The target is a cAMP-binding protein from Listeria.

Target sequence: MEYISSDISIQSMLEELNINKTSESHVVKQTAKLGETIFDSNKQQTSILFIVSGLAKKINTDYQNEFIINLLKAGNVIGLYNGLTNHAQMEERVIAITACTFISIDREYLLNYLAIRPSFMELLIKEMSNTIAKTHNRMMYLSNLSRENRVAASMLELSKEIGINEGDHIIFPKAITKKILSDYSRVEYRYFQKTFFQK

Starting nanobody, numbered sequentially along its chain: EVQLVESGGGVVQPGGSLRLSCAASGFTNSNFPIYWYRQAAGIERELIAAILNSGIIFYVDSVKGRFTISRDNSENTMYLQMNSLRAEDTGLYYCATFTEDEDGIIVMYWGQGTLVTVSS

Backbone model:
Amino acid sequence: MEYISSDISIQSMLEELNINKTSESHVVKQTAKLGETIFDSNKQQTSILFIVSGLAKKINTDYQNEFIINLLKAGNVIGLYNGLTNHAQMEERVIAITACTFISIDREYLLNYLAIRPSFMELLIKEMSNTIAKTHNRMMYLSNLSRENRVAASMLELSKEIGINEGDHIIFPKAITKKILSDYSRVEYRYFQKTFFQK
Amino acid sequence: EVQLVESGGGVVQPGGSLRLSCAASGFTNSNFPIYWYRQAAGIERELIAAILNSGIIFYVDSVKGRFTISRDNSENTMYLQMNSLRAEDTGLYYCATFTEDEDGIIVMYWGQGTLVTVSS
Repeated sequence: MEYISSDISIQSMLEELNINKTSESHVVKQTAKLGETIFDSNKQQTSILFIVSGLAKKINTDYQNEFIINLLKAGNVIGLYNGLTNHAQMEERVIAITACTFISIDREYLLNYLAIRPSFMELLIKEMSNTIAKTHNRMMYLSNLSRENRVAASMLELSKEIGINEGDHIIFPKAITKKILSDYSRVEYRYFQKTFFQK
Repeated sequence: EVQLVESGGGVVQPGGSLRLSCAASGFTNSNFPIYWYRQAAGIERELIAAILNSGIIFYVDSVKGRFTISRDNSENTMYLQMNSLRAEDTGLYYCATFTEDEDGIIVMYWGQGTLVTVSS
């Protein structure tokens, strides 16, 4: 019989963690309504969160300005590296932009479990690595492109990441508004709307 | 329904020229942005040029001075004139646009692509 590679996913990992928990506090299903804060790095957190359904935005707030770090969807992880880095001033908040469901896993339980399940560790490293690569690419285009080219780069990226493929077109979820797109591309909203969507 | 159809691809020698067309149909207005992307084998699609609703035209540095984008609004057709072609210009060329439907849903349209091969 040929070797069959393990077909593991974030969803299958979460199912195994839930089945093998020895305390209800190890794995907790939670929900958030549109606009609710799912995660705030300034508050004490002992859990790592995984989005199961819905969309959210991860934002950084520095002096009076809000910056979208990522848009998050099912399978994305929140809070894994918080508290592990010397960069204690990284202020992150995750806010639901649809109704969301997510799984909260006790940090100690998860980390101890990963020690005995190296395939899950590999899965999480791959997820983090993909996030880093996307962030680097976005840093490059935000720093080097004109605002019009930033819009084009952002739309291409988000069409791949969040868009719903219908063959010859891609539909963005309703939550991905022109305002979200203008903020993501760092283009002022009135200019964005006038230049790219006004007839 | 909205459709974009690219044409004009082919095989050409280095230093040669091609003119690509992007024919648009199904739009309720004639003034919409068009983006040209290219995709080489094993590489992600990259923006190369665009013409916006405002009439602003821009190019990435690698094609500036060699490629010219234009629009014929009377025929809803956009063109990409490619001169001084190089081997690294080989790839599938796509046109794309973004619209907002009546419900505020953002939709991105792509053509099927037209192949450009630059080889000696």

All structures and binding effects here are computed rather than measured, so they may be mistaken.

## Variant 1

What does E100F/I106V/Y109N do in the nanobody's CDR3 loop?

Prediction: Binding is far weaker, so the starting design remains the current lead. F100 reaches target F197 but gives up the salt bridge to target K178. The shorter V106 loses target K178 and F197, and N109 only grazes target H169, where tyrosine rested. Lost charge pairing and looser packing may both contribute.

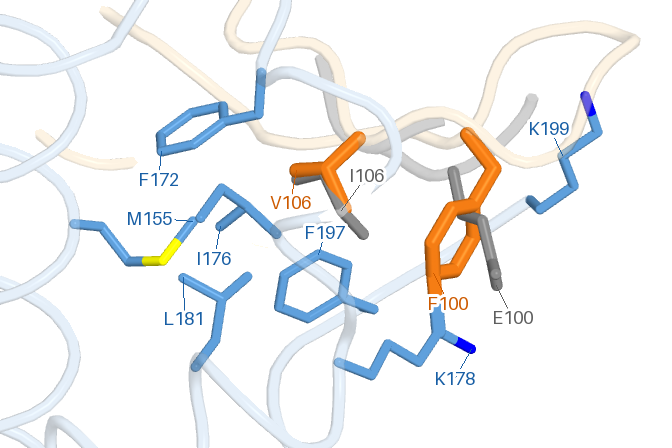
I106V and E100F, with old side chains in gray, new ones in orange, and target residues including F172, K178 and F197 in blue. Dashes in these pictures mark polar contacts in a single prediction; the discussion ignores those that don't recur across predictions.

## Variant 2

How does N31D/I105Y compare with the current lead?

Prediction: It scores about the same and is not kept. In CDR1, either residue at 31 just brushes target Q198. Y105 keeps the contact with target K174 and spreads onto I171 and P173, without evident benefit from the extra coverage.

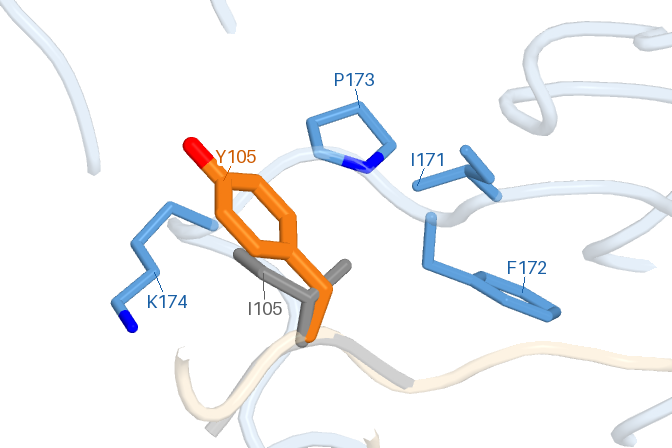
I105Y beside target I171, P173 and K174.

## Variant 3

What happens with F58T/I106L?

Prediction: Binding is stronger, and this becomes the current lead. In CDR2, F58 lay against target E148 and N149, whereas T58 hydrogen-bonds to N149. A small hydroxyl plausibly suits this polar patch better than a greasy ring.

L106 retains the backbone hydrogen bond to target F172 but loses L181, while binder S54 gains a backbone bond to target T195. Neither substitution is tested alone.

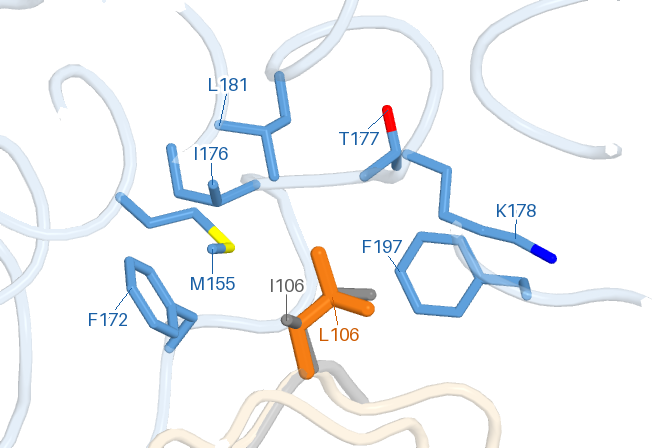
I106L among target F172, K178, L181 and F197.

## Variant 4

Does Y35N/I105L/V107I help or hurt?

Prediction: It is expected to hurt and is dropped. Binder Y35 lies against A152 and M155 on a target helix, but asparagine hardly reaches A152. L105 and I107 preserve their respective contacts with target K174 and H169, making the lost ring the likeliest cause.

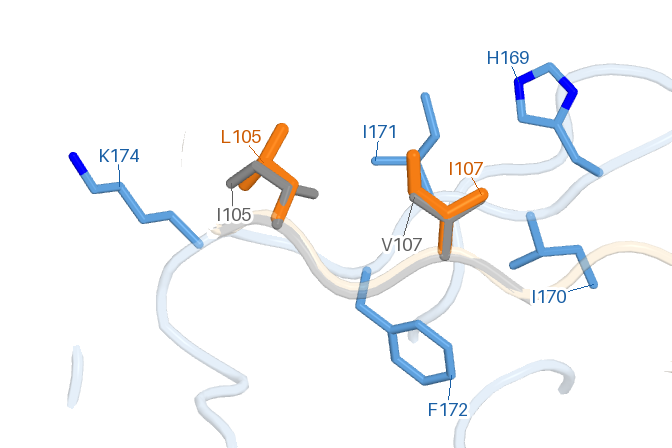
V107I and I105L along target H169, I171 and K174.

## Variant 5

Where does N31F/T58V land?

Prediction: It scores below the current lead. F31 finds no lasting partner. V58 touches target E148 and N149 but cannot make threonine's hydrogen bond to N149. Since valine and threonine are similar in size, the missing hydroxyl is a reasonable suspect, though N31F may contribute.

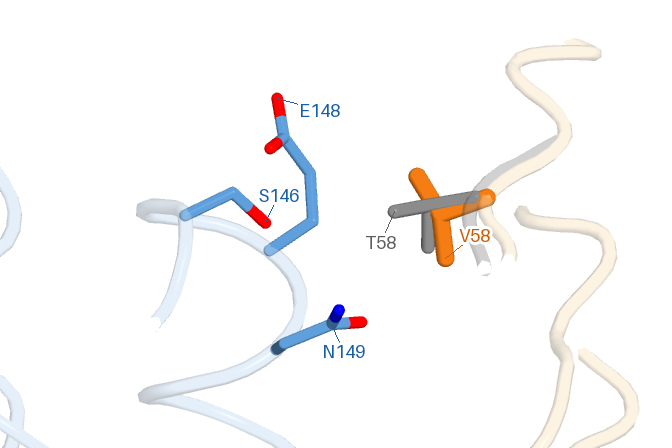
T58V near target S146, E148 and N149.

## Variant 6

What is the effect of Y35R/S54R/I105V?

Prediction: Binding is essentially unchanged, and the current lead stays. R35 and V105 make only glancing contacts. R54 hydrogen-bonds to target T195 but brings its positive charge close to K194. Binder P33 newly meets target F196 and F197, which may offset the drawbacks, including the loss of the ring at binder position 35.

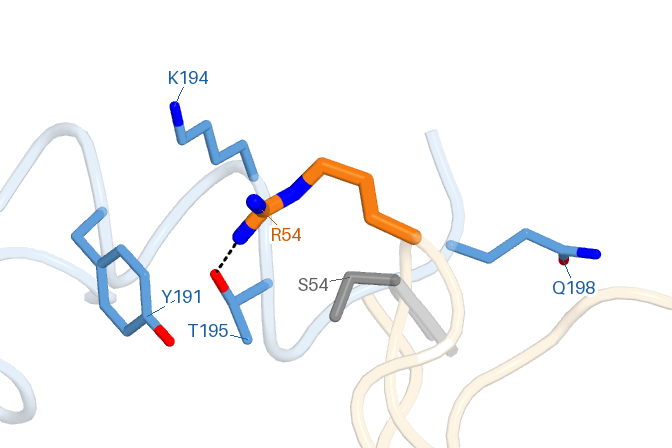
S54R near target Y191, K194 and T195.

## Variant 7

Does N31E/S54L/M108L shift binding?

Prediction: It scores level with the current lead and is set aside. E31 has no stable contact. L54 loses serine's backbone bond to target T195, but binder N53 picks up a bond there, perhaps compensating. L108 keeps the main-chain hydrogen bond to target I170, which needs no particular side chain.

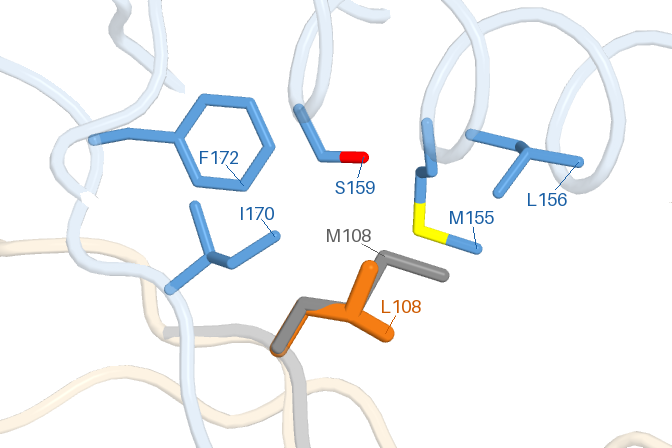
M108L beside target M155, S159 and I170.

## Variant 8

How does Y35F/F98Y/Y109N fare?

Prediction: The combination weakens binding and is discarded. Binder F98 nestles among target M155, F172, L181 and F197, while Y98 retains only M155, suggesting that a hydroxyl fits this oily pocket poorly. F35 trades target M155 for F196, and N109 again slips off target H169, so the cost may be shared.

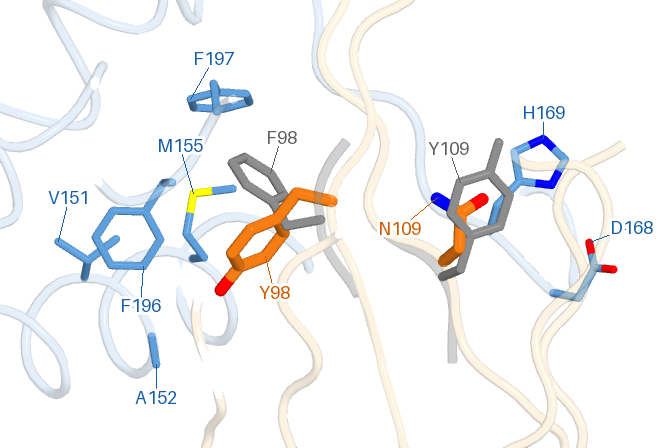
F98Y and Y109N with target M155, H169 and F197.

## Variant 9

What comes of T58S/F98L/M108L?

Prediction: Little changes, so the current lead stands. S58 keeps a hydroxyl and hydrogen-bonds to target S146 and N149. L98 holds target M155 and F197 but loses F172 and L181, while L108 adds contact with target M155. In this company, a smaller nonpolar residue seems acceptable in the pocket.

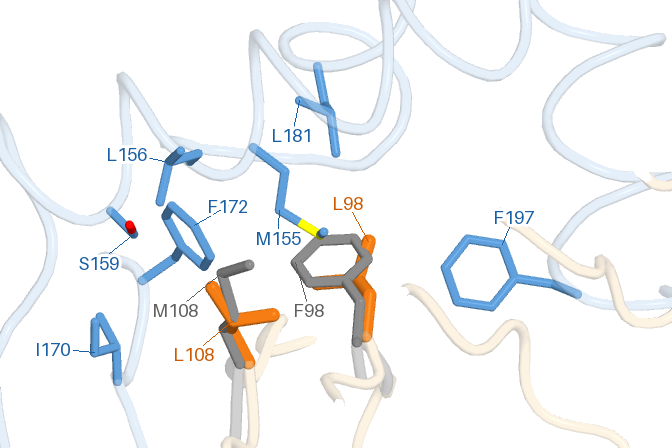
M108L and F98L among target M155, I170, F172 and F197.

## Variant 10

Does N31D/I105F/M108L make a difference?

Prediction: No real change is expected, and nothing is carried forward. Like tyrosine earlier, F105 extends from target K174 onto I171 and P173, again without apparent reward. D31 only skims target K199, and L108 maintains the backbone bond to target I170.

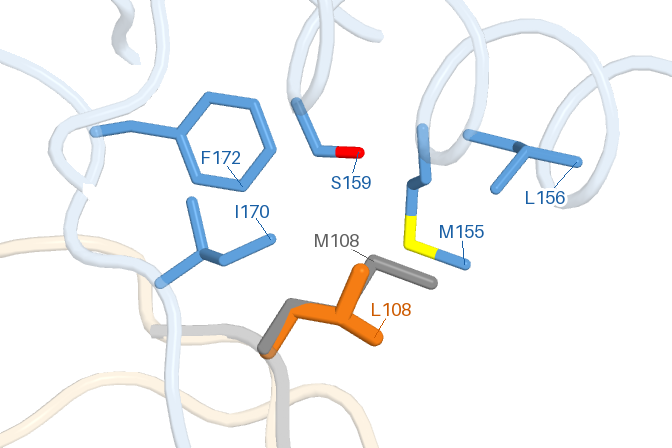
M108L near target L156, I170 and F172.

## Variant 11

What about N53L/F98L/M108L?

Prediction: It roughly ties with the current lead, which stays. Binder N53 leaned on target F196, whereas L53 contacts target F197, Q198 and K199 and forms a backbone bond with T195. L98 again loses target F172 and L181. Gain and loss may cancel, or both may be small.

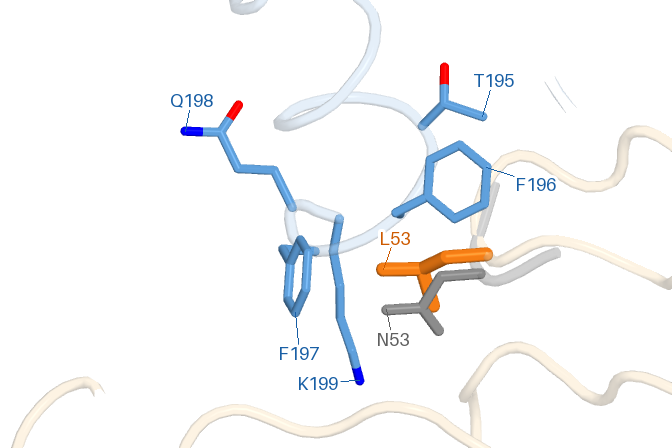
N53L alongside target T195 through K199.

## Variant 12

Which way does N31P/Y59W/I105L move binding?

Prediction: Binding is weaker, so the variant is dropped. P31 makes no persistent contact, W59 gains a hydrogen bond from its backbone to target N149, and L105 adds target I171. These contacts do not explain the decline.

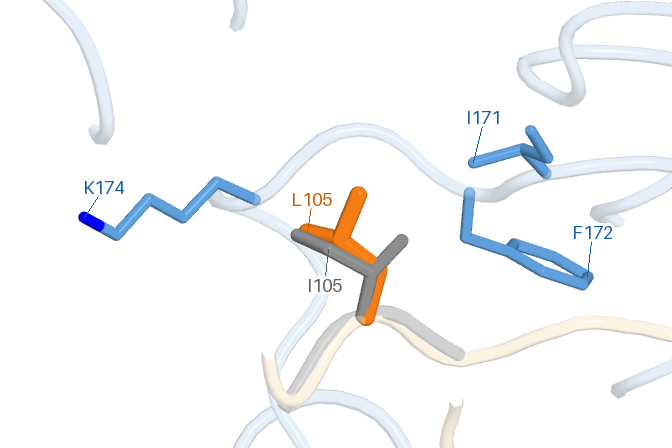
I105L beside target I171, F172 and K174.

## Variant 13

How does the design respond to V107N/Y109N?

Prediction: It scores below the current lead. Binder V107 and Y109 both rest on target H169. N109 still does here, but N107 makes only faint contact, and binder S54 loses its backbone bond to target T195. The strand carrying H169 appears to prefer nonpolar or aromatic partners to small amides.

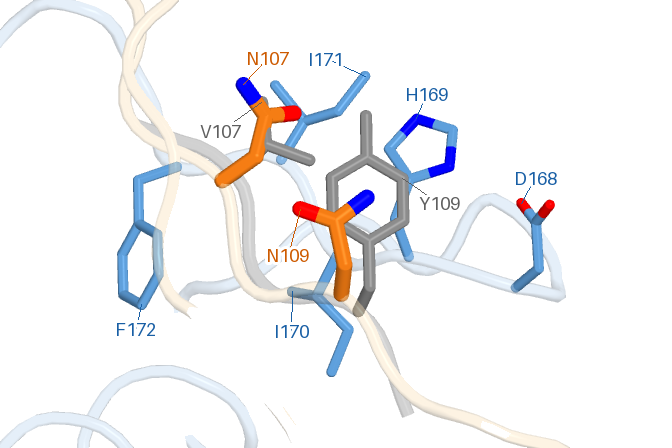
V107N and Y109N along target D168 through F172.

## Variant 14

What follows from I34M/N53L/T99I?

Prediction: This set strengthens binding and becomes the current lead. L53 keeps target F196, adds T195, F197 and Q198, and takes over the backbone bond to T195 from binder S54. Leucine plausibly suits this partly aromatic surface.

However, N53L brought no net gain in variant 11, alongside different substitutions. Binder M34 has no stable target contact and I99 only grazes target F197, but they might help by shaping the loops.

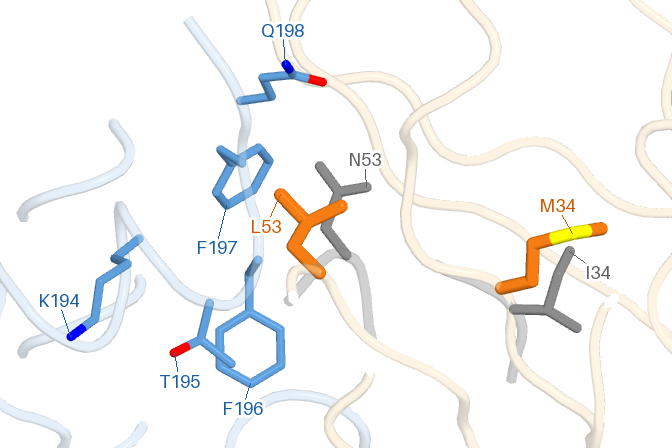
N53L and I34M with target T195, F196, F197 and Q198.

## Variant 15

How does N31D/S54P/M108L measure up?

Prediction: It scores above the current lead and replaces it. The contacts offer no explanation: D31 loses target Q198, position 54 stays off the target, and L108 keeps its backbone bond to target I170 while losing M155 and S159. Proline might stiffen CDR2 in a useful shape, but no variant isolates it.

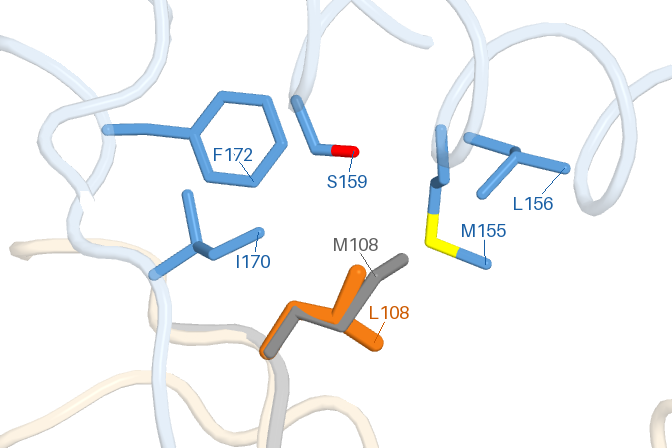
M108L with target M155, S159 and I170.

## Variant 16

What does L53F/I56Y/I105W do?

Prediction: It is expected to hurt and is not adopted. F53 adds target F196 and K199, Y56 settles against target E148, and W105 covers target I171 through K174. Contacts grow, so they alone cannot account for the result. The bulky rings may strain the loops.

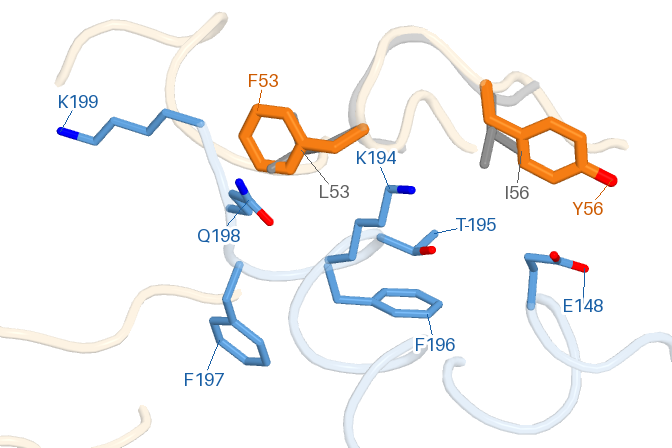
L53F and I56Y near target E148, T195, F196 and K199.

## The resulting design

The best design is variant 15, which carries N31D/I34M/N53L/S54P/F58T/T99I/I106L/M108L. It scores far above the start, and its interface is predicted with confidence.

Final sequence: EVQLVESGGGVVQPGGSLRLSCAASGFTNSDFPMYWYRQAAGIERELIAAILLPGIITYVDSVKGRFTISRDNSENTMYLQMNSLRAEDTGLYYCATFIEDEDGILVLYWGQGTLVTVSS

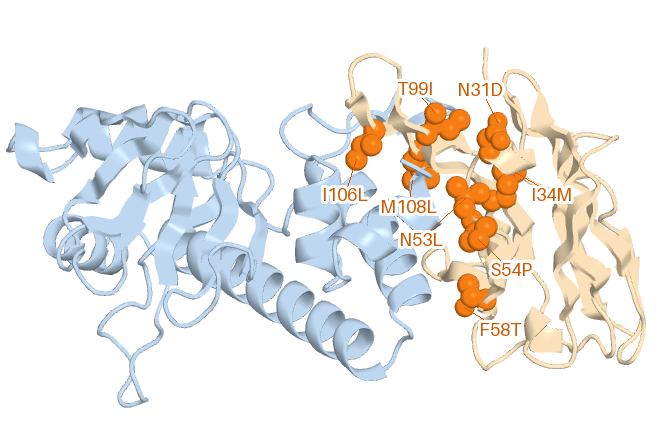
The final complex, with the target in pale blue, the binder in pale orange and side chains that differ from the start as orange spheres.

## What this target wants

The predictions favor a nonpolar core, with binder F98 and L106 against target F172, L181 and F197. Backbone hydrogen bonds from binder L106, L108 and W110 run to target F172, I170 and D168. Binder Y35, Y37, L47 and L52 cover the target's helices, while the acidic E44 and E100 pair with target K160 and K178.

In CDR2, they favor a small hydroxyl residue at 58 facing target N149, and leucine at 53 against target T195, F197 and Q198. These preferences are inferred from substitutions made in groups.

The same evidence argues against asparagine at binder 35, 107 or 109, tyrosine at 98, and giving up the charge at 100. Larger rings at 105 touch more of the target, but none comes with stronger predicted binding.